# Mutating a nanobody against a ribosomal protein/NADH dehydrogenase domain-containing protein

The target is a ribosomal protein/NADH dehydrogenase domain-containing protein from Mesangiospermae.

Target sequence, possibly a single domain: MFLLQLLNLLRFLYIQRPERVRVEMAWRGNLSRNLKELRVLFCQTSPASAQTREFVQKNYKDLKTLNPRFPILIRECSGVEPQLWARYDMGMEKSVYLEGLTEPQITKMLEELVKGGVAAKA

Starting nanobody, numbered sequentially along the chain: QVQLQESGGGLVQAGGSLRLSCAASGSTVSEAWMTWYRQAPGKQREWVATMDDDGNINYASSVEGRFTLSRDNAKNTVYLQMNSLKPEDTAVYYCNLLRYLEPYWGQGTQVTVSS

Computed backbone of the complex, before any changes:
Amino acid sequence: MFLLQLLNLLRFLYIQRPERVRVEMAWRGNLSRNLKELRVLFCQTSPASAQTREFVQKNYKDLKTLNPRFPILIRECSGVEPQLWARYDMGMEKSVYLEGLTEPQITKMLEELVKGGVAAKA
Amino acid sequence: QVQLQESGGGLVQAGGSLRLSCAASGSTVSEAWMTWYRQAPGKQREWVATMDDDGNINYASSVEGRFTLSRDNAKNTVYLQMNSLKPEDTAVYYCNLLRYLEPYWGQGTQVTVSS
């Protein structure tokens, strides 16, 4: 019986996470505001793409749910190096290579693509 | 403009050590993602190690425990300390700086590990 109370307390502590956690999640709803398209390229089997596959598995559903009309293209190609591609206004595109990055670092890179694309050529 | 200058390569016997340097100008290494790659003749470029702008470091499994990436902010330089070198580590080593989603590359430095 005390295990259920402990589990409820642990859930409560997660719900009471500080505003920093809420702010860190807010950019995920703004993909379509700043981007025209997101593409994620990776190899289905290579070890070099393993963290990128984990990133897609972990994040795609939430990103799509928060941005239902925004194109998020998942491109699995044999032998391709893992990459993020973002398309912006006026035909501008940016890409970043993801090999060697952990899933949280890939998530941080996507956040930078979403937030920082406006300043990219300044 | 951003420029990267690699140095510290050379010829070393197996089991030996080298320290590579990548000195940056025109951008700040502590605010960038700094990556080392290597490329042996006839092979694809291989990722070696990355330090992100928060200072978190990741290593390729082939070098983990033997190589150490570090940064000197006052000199605007990153270092790759390479210990217990093997002939398989023979390659041209390239430094990469990524900031504002723009990548910059050095010219590379040759590392040759003899038996």
């Amino acid at each position: 019986m005390f295990l259920l109370q402990l589990l409820n307390l642990l859930r409560f502590l997660y719900i009471q996470r500080p505003e920093r956690v809420r702010v860190e999640m807010a950019w995920r709803g703004n993909l379509s505001r700043n981007l025209k398209e997101l593409r994620v390229l990776f190899c289905q089997t290579s070890p070099a793409s393993a963290q990128t596959r984990e990133f897609v598995q972990k994040n795609y559903k939430d990103l799509k749910t928060l941005n239902p009309r925004f194109p998020i293209l998942i491109r699995e190609c044999s032998g391709v190096e893992p990459q993020l591609w973002a398309r912006y206004d006026m035909g501008m595109e940016k890409s970043v290579y993801l090999e060697g990055l952990t899933e949280p670092q890939i998530t941080k890179m996507l956040e930078e693509l979403v937030k920082g694309g406006v300043a990219a050529k300044a | 403009q951003v420029q990267l200058q690699e140095s510290g390569g050379g010829l070393v016997q197996a089991g030996g050590s080298l320290r590579l340097s990548c000195a940056a100008s025109g951008s700040t290494v502590s605010e960038a993602w700094m990556t080392w790659y290597r490329q042996a003749p006839g092979k694809q470029r291989e990722w070696v190690a990355t330090m992100d702008d928060d200072g978190n470091i990741n290593y390729a499994s082939s070098v983990e425990g033997r190589f150490t990436l570090s940064r000197d902010n006052a000199k605007n330089t990153v270092y790759l300390q390479m210990n217990s070198l093997k002939p398989e580590d023979t390659a041209v080593y390239y430094c990469n700086l990524l900031r504002y989603l723009e990548p910059y590359w050095g010219q590379g430095t040759q590392v040759t590990v003899s038996s």

All structures and binding effects described here are inferred by computation rather than observed.

## Mutant 1: D54V

D54, in the nanobody's CDR2, forms a salt bridge with K108 on a target helix. As a variant of the starting design, D54V is predicted to be a weaker binder.

The mutant has no reliable binding pose from which to read contacts. Valine cannot pair with a lysine's positive charge, so losing the salt bridge is a plausible cause. The starting design is kept.

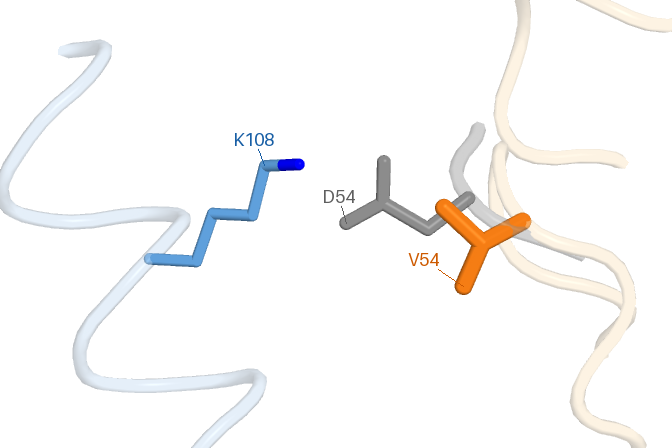
D54V beside target K108, with the old side chain in gray, the new one in orange and the target in blue. These views use one predicted model apiece and draw its polar contacts as dashes; the discussion ignores those that don't recur across predictions.

## Mutant 2: D53N/D54W

Both CDR2 aspartates form salt bridges with target K108, although D53 also lies near the like charge of target E112. When D53N/D54W is modeled, the complex is destabilized.

Where the new side chains sit is uncertain. Together the mutations remove both of these partners for K108, which may outweigh any relief from repulsion by E112. Their separate effects cannot be distinguished, and neither is kept.

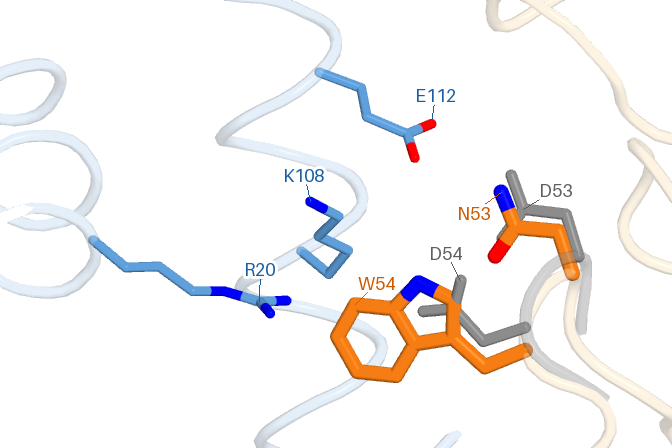
D53N/D54W with target R20, K108 and E112.

## Mutant 3: D54E/L98I

Nanobody D54 pairs with target K108, while L98, in CDR3, rests against target M109. The affinity of D54E/L98I is estimated to be lower than that of the starting design.

The model does not settle on a binding mode. Both mutations preserve chemical character but alter shape: glutamate is longer than aspartate, and isoleucine branches closer to the backbone than leucine. Either could disturb the fit, and both are dropped.

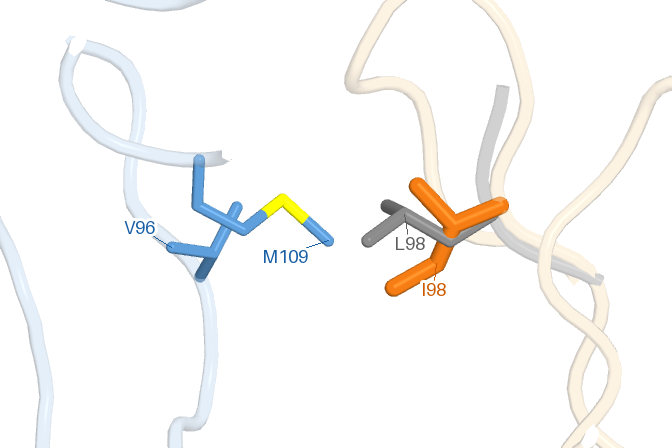
L98I with target V96 and M109.

## Mutant 4: L98D

This mutation changes only the CDR3 leucine that lies against target M109. Under L98D, the interface is expected to become much weaker.

No dependable pose emerges. Aspartate would bring a charge to a nonpolar contact, where it would probably shed water without finding a compensating partner. The leucine stays.

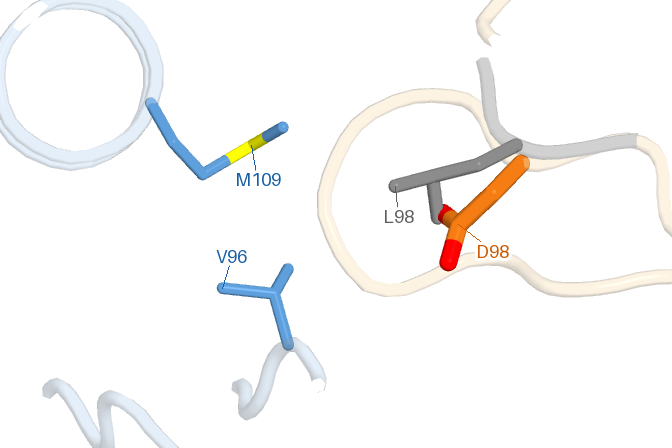
L98D laid onto the earlier design's pose, with target V96 and M109.

## Mutant 5: N58I

N58, in the nanobody's CDR2, makes a hydrogen bond to Q105 on the target helix. The predicted effect of N58I on affinity is strongly detrimental.

The mutant cannot be placed on the target with confidence. An isoleucine side chain can neither donate nor accept a hydrogen bond, so the loss may reflect the value of the asparagine's amide. N58 is retained.

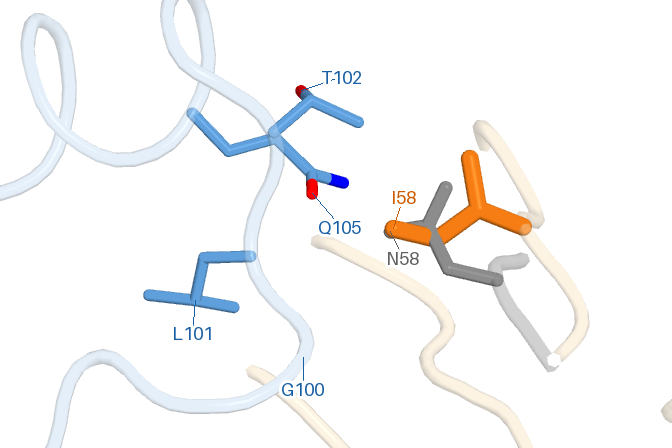
N58I with target G100, L101, T102 and Q105.

## Mutant 6: N58T/L101V

Nanobody N58 bonds to target Q105, and nanobody L101, in CDR3, touches target K94, E112 and L113. The N58T/L101V variant is predicted to bind far less tightly than the starting design.

Its contacts are unresolved. Threonine is polar but may not reach Q105 as asparagine does, and valine offers less surface for packing than leucine. The loss cannot be assigned to either mutation, and the starting design stands.

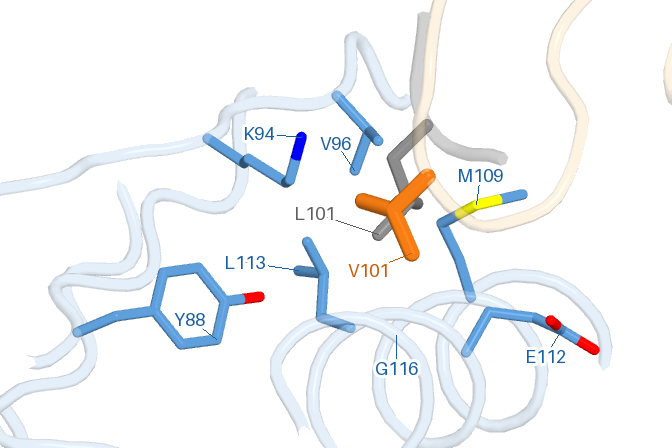
L101V with target Y88, K94, V96, M109, E112, L113 and G116.

## Mutant 7: T50I

T50, in the nanobody's CDR2, only grazes L101 in a target loop. As a variant of the starting design, T50I is predicted to be a stronger binder.

I50 now packs against that target leucine. Isoleucine keeps threonine's branching but replaces its hydroxyl with a larger nonpolar group, which probably closes a gap beside a hydrophobic partner. T50I is carried forward as the best design so far.

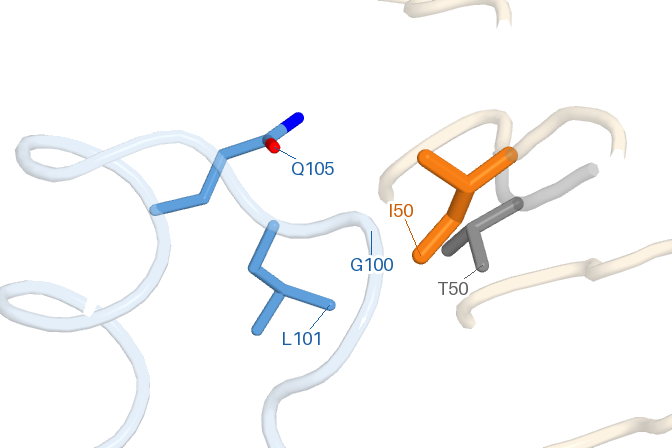
T50I with target G100, L101 and Q105.

## Mutant 8: D52H

D52, in CDR2, is hydrogen-bonded to target Q105, the same glutamine that nanobody N58 engages. When D52H is modeled, the complex is greatly destabilized relative to the best design so far.

The prediction gives no trustworthy arrangement of the two proteins. Histidine can form hydrogen bonds, but its ring is bulkier and presents its polar atoms differently from a carboxylate. The site may need aspartate's compact geometry, and D52 stays.

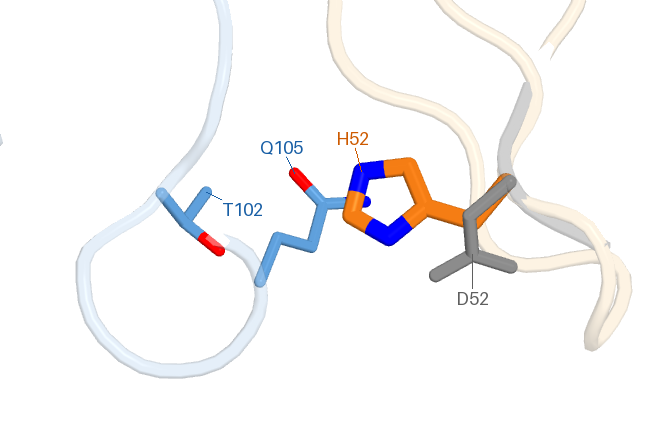
D52H laid onto the earlier design's pose, with target T102 and Q105.

## Mutant 9: W33Y

W33, in the nanobody's CDR1, lies across target L101, Q105, K108 and M109. The affinity of W33Y is estimated to be far lower than that of the best design so far.

With the pose in doubt, contacts cannot explain the loss. Tyrosine remains aromatic, but its hydroxyl may be poorly accommodated near the target's leucine and methionine. The tryptophan is kept.

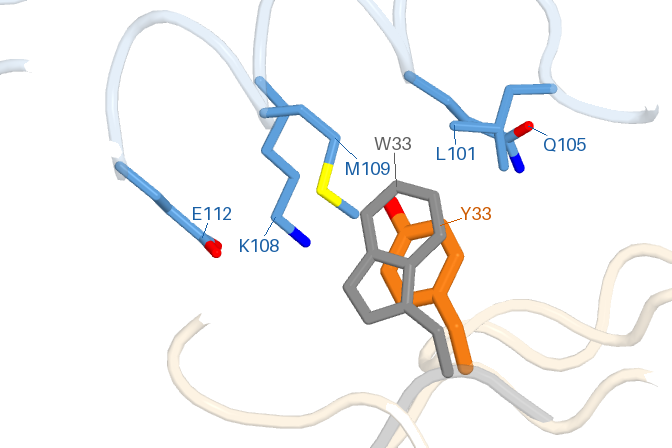
W33Y with target L101, Q105, K108, M109 and E112.

## Mutant 10: L101F

The nanobody's L101 sits in CDR3 between K94 on a target strand and E112 and L113 on the helix. Under L101F, the interface is expected to become stronger.

F101 keeps K94 and L113, gives up E112, and reaches target L84, A86, S95 and V96. The larger ring probably fills a mostly hydrophobic recess that leucine occupies only partly. Elsewhere, nanobody W33 gains packing and a hydrogen bond with target E112, and framework R45 meets target Y97. The best design so far now carries T50I/L101F.

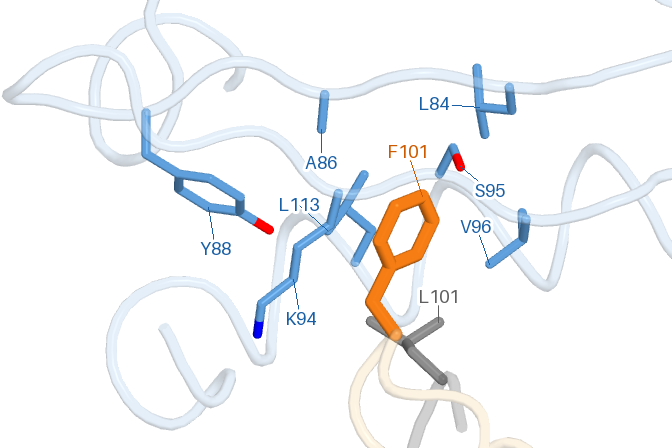
L101F with target L84, A86, Y88, K94, S95, V96 and L113.

## Mutant 11: D54E

Here the CDR2 aspartate that pairs with target K108 is lengthened without an accompanying mutation. The predicted effect of D54E on affinity is detrimental.

E54 preserves the salt bridge, but nanobody W33 no longer packs against target E112. The longer side chain may shift the neighboring contacts, so an intact charge pair need not mean an equivalent interface. D54 is retained.

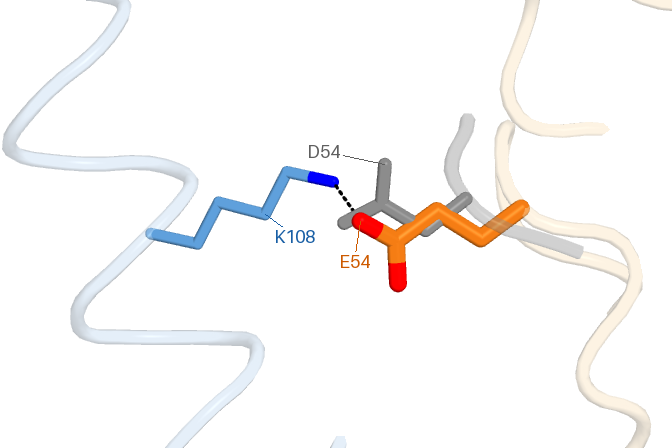
D54E with target K108.

## Mutant 12: D52Y

This mutation returns to the CDR2 aspartate that bonds to target Q105. The D52Y variant is predicted to bind much less tightly than the best design so far.

No convincing pose is found. Like histidine, tyrosine puts a ring in place of a short acidic side chain. The two results suggest crowding, loss of the hydrogen bond, or both, and the design is left unchanged.

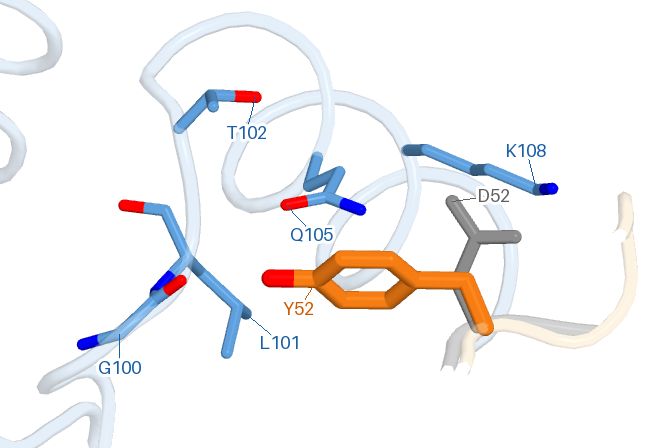
D52Y laid onto the earlier design's pose, with target G100, L101, T102, Q105 and K108.

## Mutant 13: W33F/D53S

Nanobody W33 now covers target L101, Q105, K108, M109 and E112, with a hydrogen bond to the last. Nanobody D53 pairs with K108 while lying close to E112. As a variant of the best design so far, W33F/D53S is predicted to be about as effective a binder.

F33 holds on to target L101, Q105 and M109, while S53 only brushes K108 and E112. Nanobody I50, D52 and Y100 gain packing against target G100, Q105 and G116, respectively. These gains, with the removal of a charge repulsion, may offset the lost bonds. The contrast with W33Y fits the idea of an unwelcome hydroxyl, although D53S and L101F complicate that comparison. Neither mutation is carried forward.

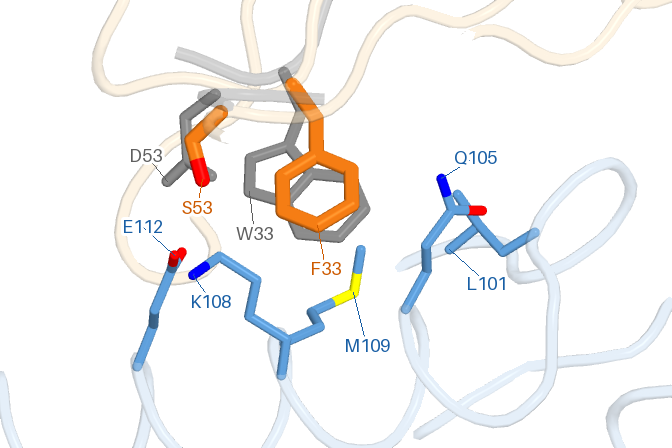
W33F/D53S with target L101, Q105, K108, M109 and E112.

## Mutant 14: Y100N/P103Y

In the nanobody's CDR3, Y100 makes only glancing contact with target K94, and P103 has no persistent contact. When Y100N/P103Y is modeled, the complex is greatly stabilized.

Y103 lies against V96 and Y97 on the target strand and forms a hydrogen bond to the backbone of Y97, whereas N100 has no lasting contact. Nanobody I50 gains packing on target G100, and F101 on target E112, while W33 lets go of target K108 and E112.

The new tyrosine contacts are an attractive explanation. However, replacing the proline or changing position 100 could also reshape the loop, and neither mutation is tested alone. Both join the best design so far.

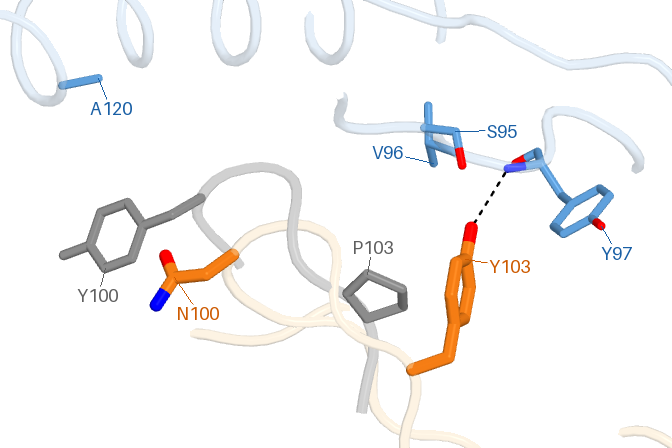
Y100N/P103Y with target S95, V96, Y97 and A120.

## Mutant 15: D54E

With CDR3 altered, nanobody D54 still forms its salt bridge to target K108. The affinity of D54E is estimated to be close to that of the best design so far.

E54 again keeps the bridge. The packing of nanobody W33 on target E112, which this mutation disrupts in mutant 11, is already absent, perhaps explaining why there is now no clear cost. With no gain either, D54 stays.

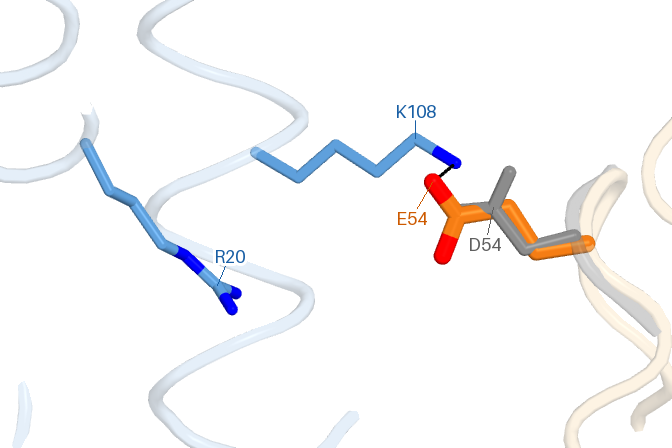
D54E with target R20 and K108.

## Mutant 16: W33N

At this stage the CDR1 tryptophan rests on target L101, Q105 and M109. Under W33N, the interface is expected to become weaker.

N33 retains only a faint contact with M109. A small polar amide probably cannot cover the surface that tryptophan or phenylalanine covers. The mutation is not adopted.

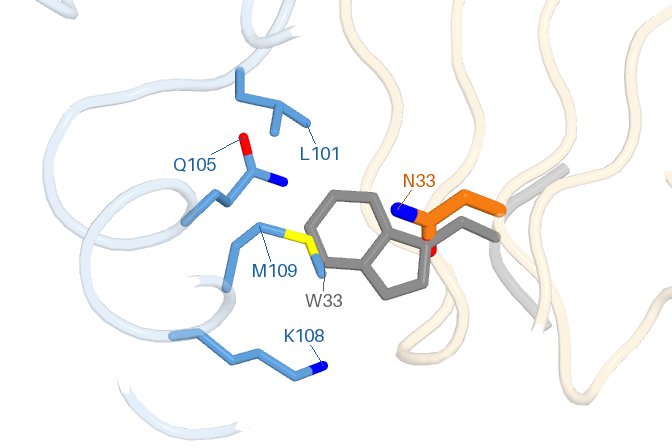
W33N with target L101, Q105, K108 and M109.

## The final design

The best design overall is mutant 14, which carries T50I/Y100N/L101F/P103Y. It is predicted to bind far more strongly than the starting nanobody, and its interface is modeled with confidence.

Final sequence: QVQLQESGGGLVQAGGSLRLSCAASGSTVSEAWMTWYRQAPGKQREWVAIMDDDGNINYASSVEGRFTLSRDNAKNTVYLQMNSLKPEDTAVYYCNLLRNFEYYWGQGTQVTVSS

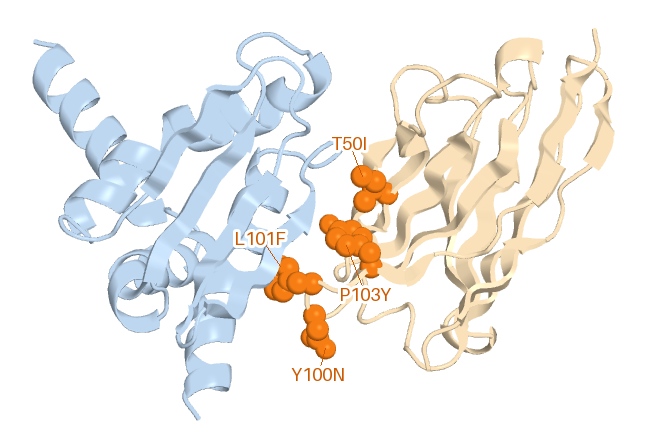
The final complex, with the target in pale blue, the nanobody in pale orange and the side chains that differ from the start as orange spheres.

## What this target wants from a binder

The predictions favor broad hydrophobic packing across the target's helix, strand and connecting loop. Nanobody W33 covers target L101, Q105 and M109, while I50 and framework W47 lie against the loop around target G100. In CDR3, they favor phenylalanine at 101, between target V96 and L113, and tyrosine at 103 along target V96 and Y97, the latter supported only in combination with N100.

In CDR2, they favor short polar side chains: D52 and N58 for target Q105, with N58 also bonding to the backbone of target G100. An acid at 54 suits target K108, and aspartate is the more consistent choice. D53 also pairs with K108 but sits near target E112, and it appears replaceable by serine alongside W33F.

The predictions argue against rings at nanobody position 52, isoleucine at 58, valine at 54, aspartate in place of L98, and tyrosine or asparagine in place of W33.